Biochemist: The target is a zinc ribbon domain-containing protein from Streptomycetaceae: MPVRYRAACPDCRASFELTPGALRLAIGASRRTTFYSFTCPECGAAVRKPAGERIVELLSGGGVSTLRLHPTTS

The starting nanobody, numbered sequentially along its chain, is: QVQLQESGGGLVQAGGSLRLSCAVSGISISKSMWYWYRQAPGKQRELVAIIERGYDPVYADSAKGRFTISRDNTKNTVYLQMDNLKPEDTAVYYCNALWYGRDYWGQGTQVTVSS

However plausible they seem, all structures and binding effects here are computed, not measured.

How would Y100S+R102Q change the interaction with the target?

Structural biologist: It would weaken it greatly, the predictions say. In the binder's CDR3, Tyr100 lies against the target's Pro41–Gly44 loop and hydrogen-bonds to the Cys43 backbone. Serine bonds to the Pro41 backbone but loses that packing. Position 102 only grazes the target either way, so the missing ring is the likelier cause.

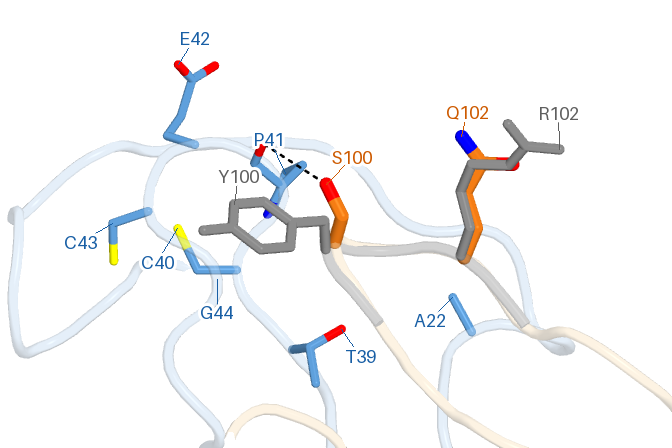
Y100S+R102Q near target Thr39 and Pro41–Gly44, with old side chains gray, new ones orange and target residues blue. Here and below, any dashes link polar atoms that lie close in one sampled model; the text follows the consensus of the predictions, so the two can differ.

Biochemist: Describe the change in predicted affinity from G101T+D103N.

Structural biologist: It falls. In CDR3, Gly101 makes backbone hydrogen bonds with target Thr39, which threonine loses, perhaps for lack of room. Asn103 trades contact with target Gly21 for a hydrogen bond to Arg24, while the binder's framework Tyr37 loses its bonds to Arg24 and Ser65.

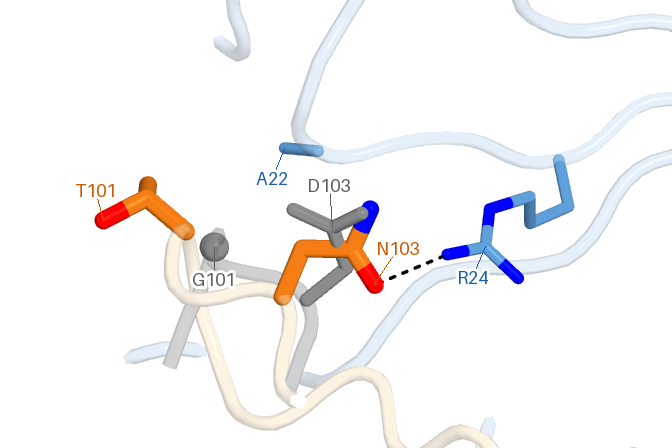
G101T+D103N near target Ala22 and Arg24, with the old binder laid onto the new pose.

Biochemist: Does L98Y+Y100F bind less or more avidly than the best design so far?

Structural biologist: Much less avidly, as modelled. CDR3's Leu98 rests on target Ala22 and Arg24; tyrosine shifts to Gly21 and Ala22. Phe100, lacking the hydroxyl, loses the Cys43 bond and packs only against Pro41. The binder's Gly101 also lets go of Thr39.

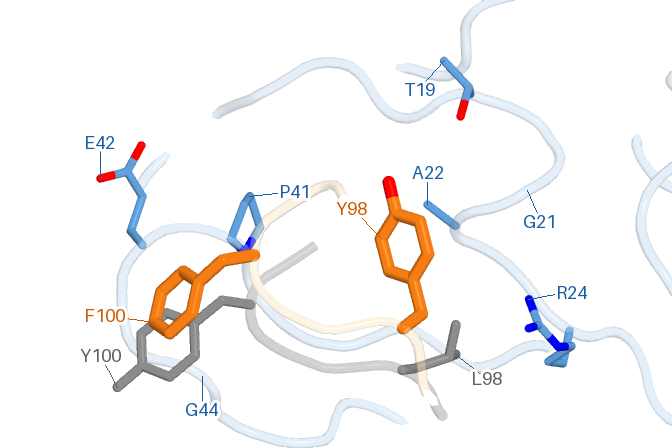
L98Y+Y100F near target Gly21, Ala22, Arg24 and Pro41.

Biochemist: What would Y55I+R102V do to the interaction?

Structural biologist: It is predicted to weaken it sharply. In CDR2, isoleucine leans on target Arg48 as Tyr55 does, and Val102 skims Thr39 as the arginine does. The contacts don't explain the loss.

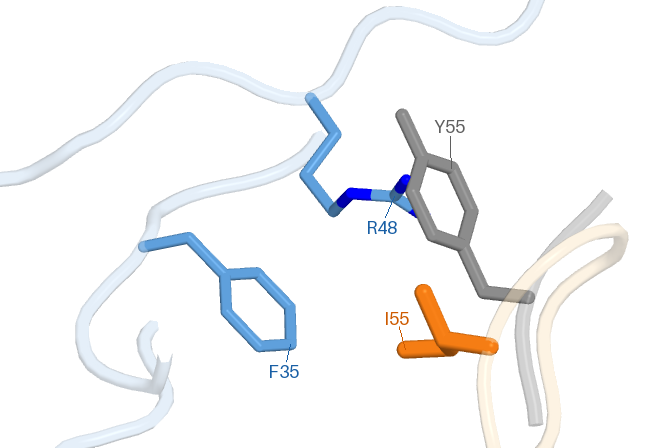
Y55I near target Phe35 and Arg48.

Biochemist: How does predicted affinity respond to Y35E+G101R?

Structural biologist: It drops steeply. CDR1's Tyr35 normally packs against target Arg24, and Gly101 bonds to Thr39. This candidate has no reliable binding pose, so I can't say what the replacements touch, or whether glutamate pairs with Arg24.

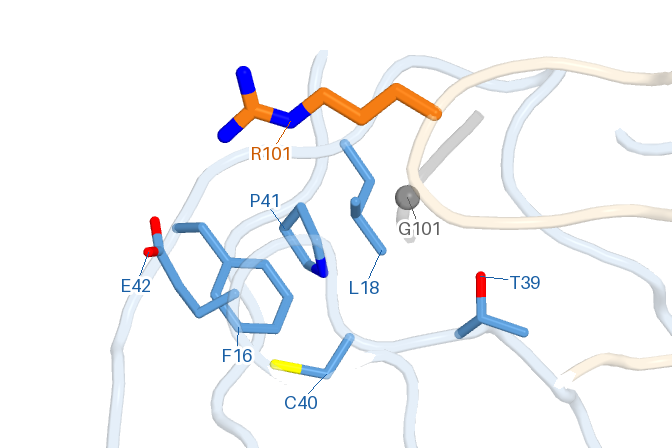
G101R near target Leu18 and Thr39–Glu42.

Biochemist: Is G101K+R102K a less or more avid binder?

Structural biologist: Far less avid, by prediction, and again its placement is uncertain. Arginine to lysine preserves the charge at a peripheral position, so I suspect Lys101, which puts a long side chain where the binder's backbone meets target Thr39.

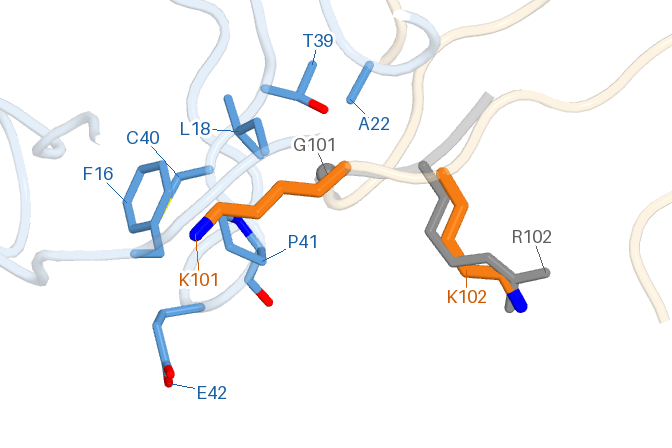
G101K+R102K laid onto the earlier design's pose, near target Leu18, Thr39 and Pro41.

Biochemist: How would E52Y+L98W affect the interaction?

Structural biologist: It would be expected to weaken it. CDR2's Glu52 hydrogen-bonds to target Ser37 and forms a salt bridge with Arg48. Tyrosine keeps the Ser37 bond and packs against Phe35 and Arg48, but has no charge. Trp98 reaches further, adding target Leu23, Ser37 and Phe38. Yet the pose shifts and the binder's Tyr37 loses both hydrogen bonds, so the extra bulk may displace more than it gains.

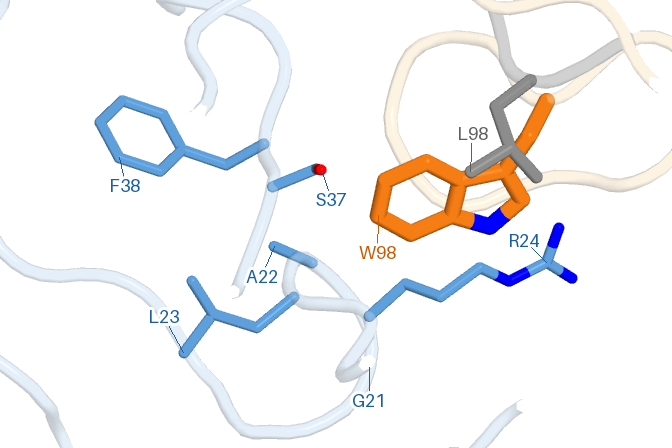
L98W near target Ala22–Arg24, Ser37 and Phe38, with the old binder laid onto the new pose.

Biochemist: Describe the predicted affinity after Y55E+Y59A, both in CDR2.

Structural biologist: It holds about steady. Glu55 retains the packing against target Arg48 and adds a salt bridge, while position 59 stays at the fringe of Leu67 and Leu69. An aromatic ring at 55 thus seems dispensable here, but the starting design remains the best design so far.

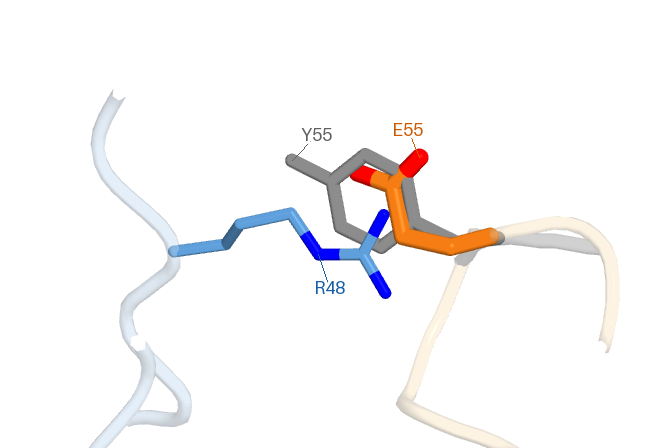
Y55E beside target Arg48.

Biochemist: Would M33D+R102T bind less or more avidly?

Structural biologist: More avidly, according to the predictions, and both mutations are kept. CDR1's Met33 covers target Ser37, Phe38, Thr39 and Ala46, whereas aspartate only brushes the last two. Thr102 stays peripheral. However, CDR2's Arg53 now hydrogen-bonds to the target's Gly44 backbone and packs on Ala46, and framework Leu47 reaches Ser65. The benefit may therefore be indirect, and neither mutation can be credited alone.

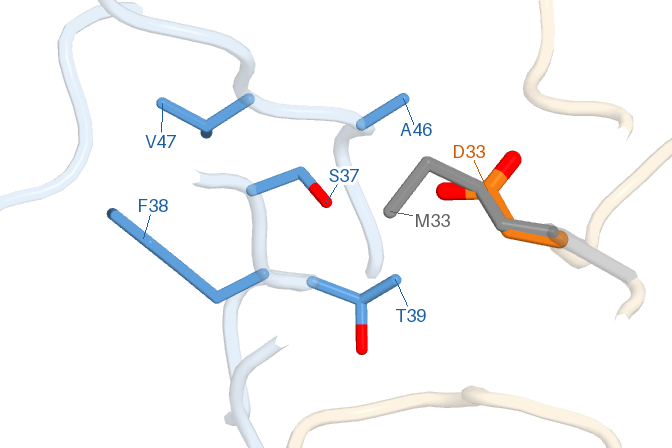
M33D near target Ser37–Thr39 and Ala46.

Biochemist: On that background, how would V58D+D103P change the interaction?

Structural biologist: It is predicted to strengthen it, so both carry forward. CDR2's Val58 packs against target Phe35 and Leu69. Aspartate instead forms a salt bridge with Arg48, while the binder's Ile50 picks up Phe35. Pro103 keeps the contact with target Gly21 and may stiffen CDR3. Together these plausibly outweigh the loss of Tyr100's bond to target Cys43.

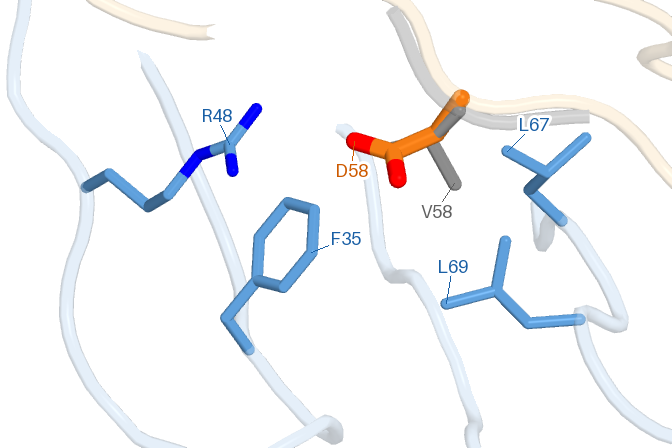
V58D near target Phe35, Arg48, Leu67 and Leu69.

Biochemist: What happens to predicted affinity with L98Q+Y100G?

Structural biologist: It falls a long way. Gln98 keeps target Arg24 but leaves Ala22, and Gly100 has no side chain to cover the Pro41–Gly44 loop. The binder's Tyr35 gains a hydrogen bond to Arg24, but its Tyr37 and Asn96 lose theirs, and Gly101 loses its backbone pairing with target Thr39.

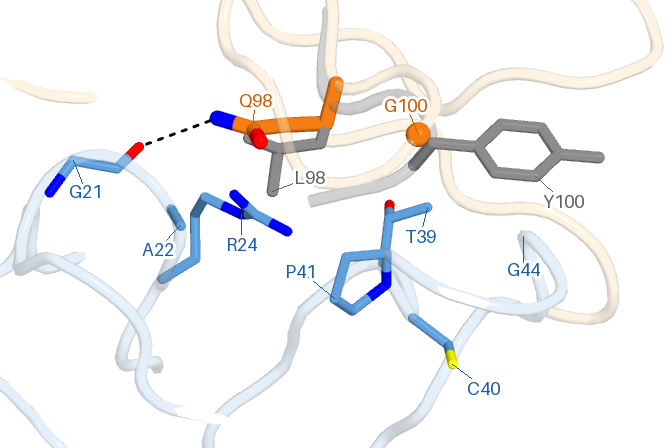
L98Q+Y100G near target Ala22, Arg24, Thr39 and Pro41.

Biochemist: Does R53T+L98M bind less or more avidly than the best design so far?

Structural biologist: Much less avidly, in the model. Threonine seems too short to replace Arg53's bond to the target's Gly44 backbone, and hardly reaches Ala46. Met98 is hydrophobic like leucine, but moves from target Arg24 to Thr39. Either loss could matter.

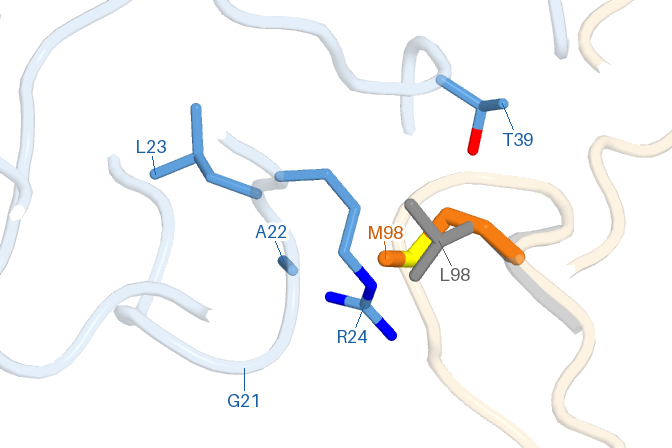
L98M near target Ala22, Arg24 and Thr39.

Biochemist: How would Y100F+G101D alter the interaction?

Structural biologist: It would weaken it substantially, by prediction. Phe100 still meets target Pro41 and Gly44 but loses Glu42 and Cys43. Asp101 lies against Pro41, and neither position keeps its backbone bonding to Thr39. The binder's Asp33 and Arg53 bond to Thr39 instead, apparently without compensating.

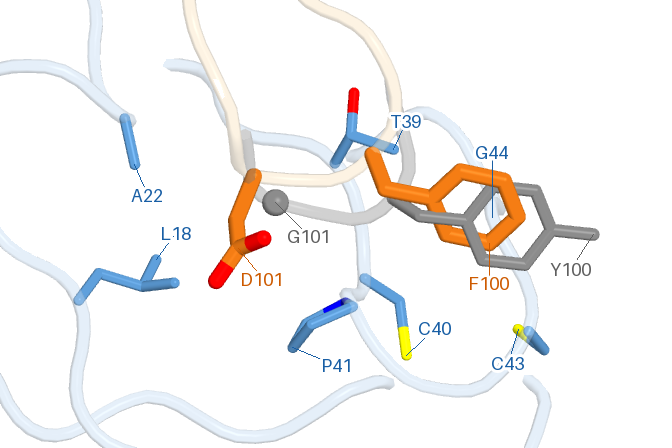
Y100F+G101D near target Thr39, Pro41, Cys43 and Gly44.

Biochemist: Describe the effect of L98F+Y100I on predicted affinity.

Structural biologist: It falls heavily. Phe98 retains target Ala22 and Arg24 and adds Thr39, but Ile100 only skims the loop that tyrosine covers. The binder's Tyr37 and Asn96 again lose Arg24, and Gly101 its pairing with Thr39. Hydrophobicity alone doesn't seem sufficient at these positions.

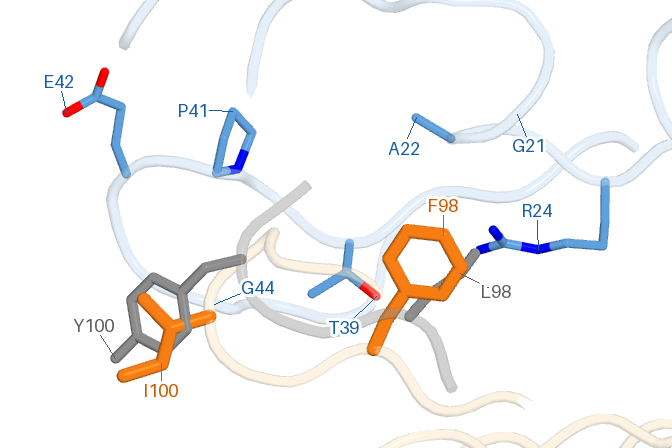
L98F+Y100I near target Ala22, Arg24, Thr39 and Pro41.

Biochemist: Is the CDR1 variant K31F+Y35V less or more avid?

Structural biologist: It is computed to be far less avid. Lys31 only grazes target Gly44, and phenylalanine makes no lasting contact. Val35 still touches target Arg24, so the contacts say little. Perhaps a flat ring supports that arginine better than a small branched side chain.

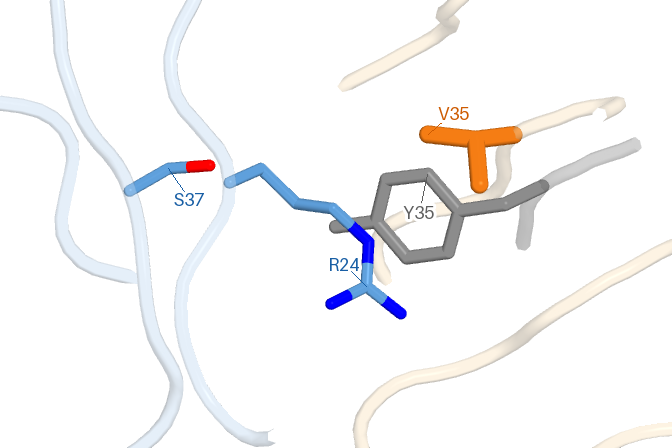
Y35V near target Arg24 and Ser37.

Biochemist: What would S32A+D56G do to the interaction?

Structural biologist: It would strengthen it, the predictions say, and this becomes the best design so far. Neither position 32 in CDR1 nor 56 in CDR2 touches the target consistently, before or after, so contacts offer no explanation. An effect on loop shape is possible, but speculative.

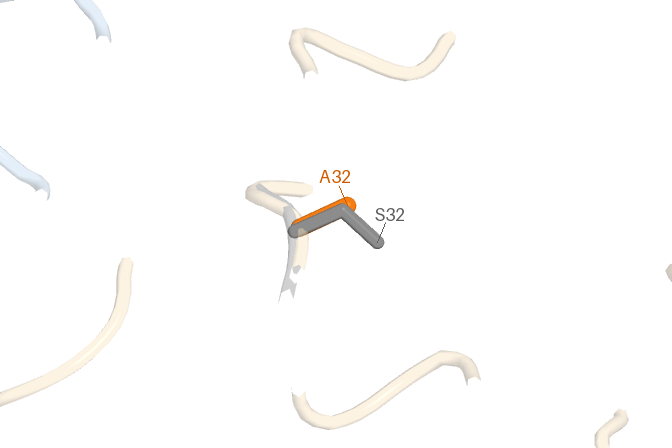
S32A, with no target residue close enough to be drawn.

Biochemist: How does predicted affinity change with Y55A+G101Q?

Structural biologist: It drops sharply, and no dependable pose emerges. Alanine removes most of the side chain that rests on target Arg48, while glutamine adds one where Gly101 meets Thr39. Every candidate replacing that glycine fares worse, though always with a second mutation.

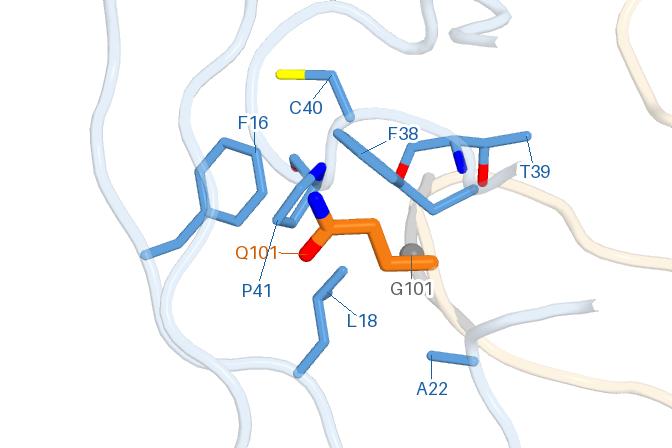
G101Q laid onto the earlier design's pose, near target Phe38–Pro41.

Biochemist: Would Y59K+L98V bind less or more avidly?

Structural biologist: Much less avidly, as predicted. Tyr59 makes only glancing contacts, and Lys59 gains a backbone hydrogen bond with target His70. But the shorter Val98 leaves target Ala22 and Arg24 for Thr39, and the binder's Ile50 loses Phe35. I suspect that lost packing outweighs the new bond.

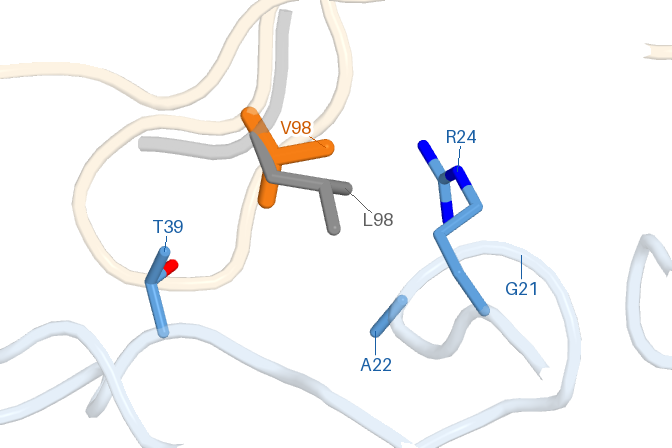
L98V near target Ala22, Arg24 and Thr39.

Biochemist: How would E52Q+P103L change the interaction?

Structural biologist: It is expected to weaken it greatly. Gln52 hydrogen-bonds to target Arg48 and the Phe38 and Val47 backbones, but gives up the salt bridge and the Ser37 bond. Leu103 still touches target Gly21, yet the binder's Leu98 loses Arg24 and Tyr100 loses its Thr39 bond. Both the missing charge and a looser CDR3 could contribute.

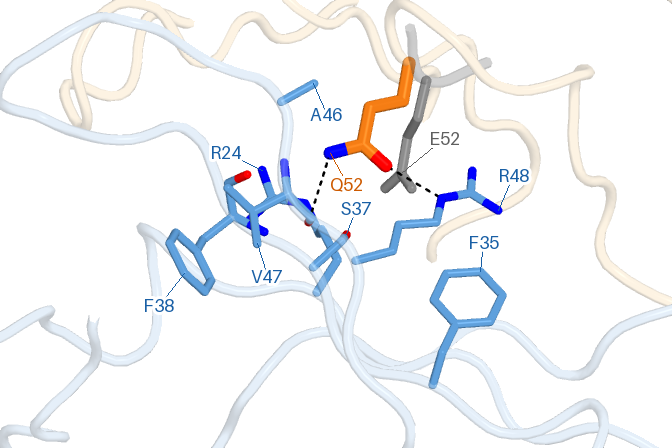
E52Q near target Ser37, Phe38, Val47 and Arg48.

Biochemist: Which design is best overall?

Structural biologist: The one carrying S32A+M33D+D56G+V58D+R102T+D103P, whose predicted binding is far better than the start's, with a confidently modelled interface. Its sequence is: QVQLQESGGGLVQAGGSLRLSCAVSGISISKADWYWYRQAPGKQRELVAIIERGYGPDYADSAKGRFTISRDNTKNTVYLQMDNLKPEDTAVYYCNALWYGTPYWGQGTQVTVSS

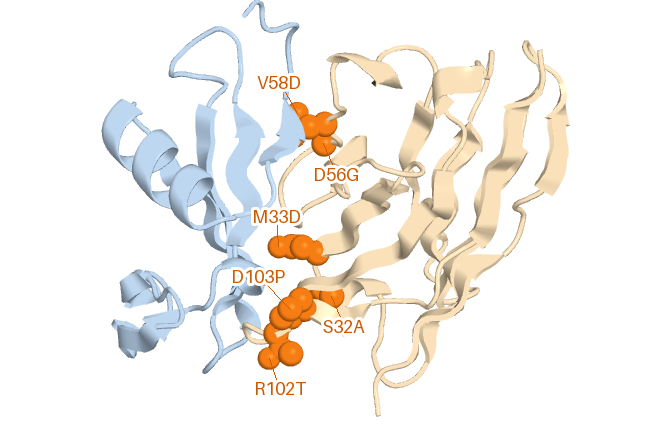
The final complex, with the target pale blue, the binder pale orange and side chains that differ from the start as orange spheres.

Biochemist: What does this target want from a binder?

Structural biologist: Since the mutations come in pairs, single-position preferences are inferences. In CDR3, the predictions favor tyrosine at 100 to cover the target's Pro41–Gly44 loop, glycine at 101 for backbone bonding to Thr39, and leucine at 98 against Ala22 and Arg24. That arginine is also held by the binder's Tyr35 ring and by hydrogen bonds from Tyr37 and Asn96.

Around target Arg48, they favor acidic side chains at 52 and 58, with tyrosine, or possibly glutamate, at 55. The binder's Arg53 reaches the target's Gly44 backbone, hydrophobic Leu47 and Ile50 cover Leu67, and Asp61 meets Arg68, His70 and Pro71.

The predictions argue against adding a side chain at 101, replacing Leu98 or Tyr100 even with similar residues, removing the ring at 35, or neutralizing Glu52. They favor keeping that core and varying its surroundings, such as binder positions 32, 33, 56, 58, 102 and 103.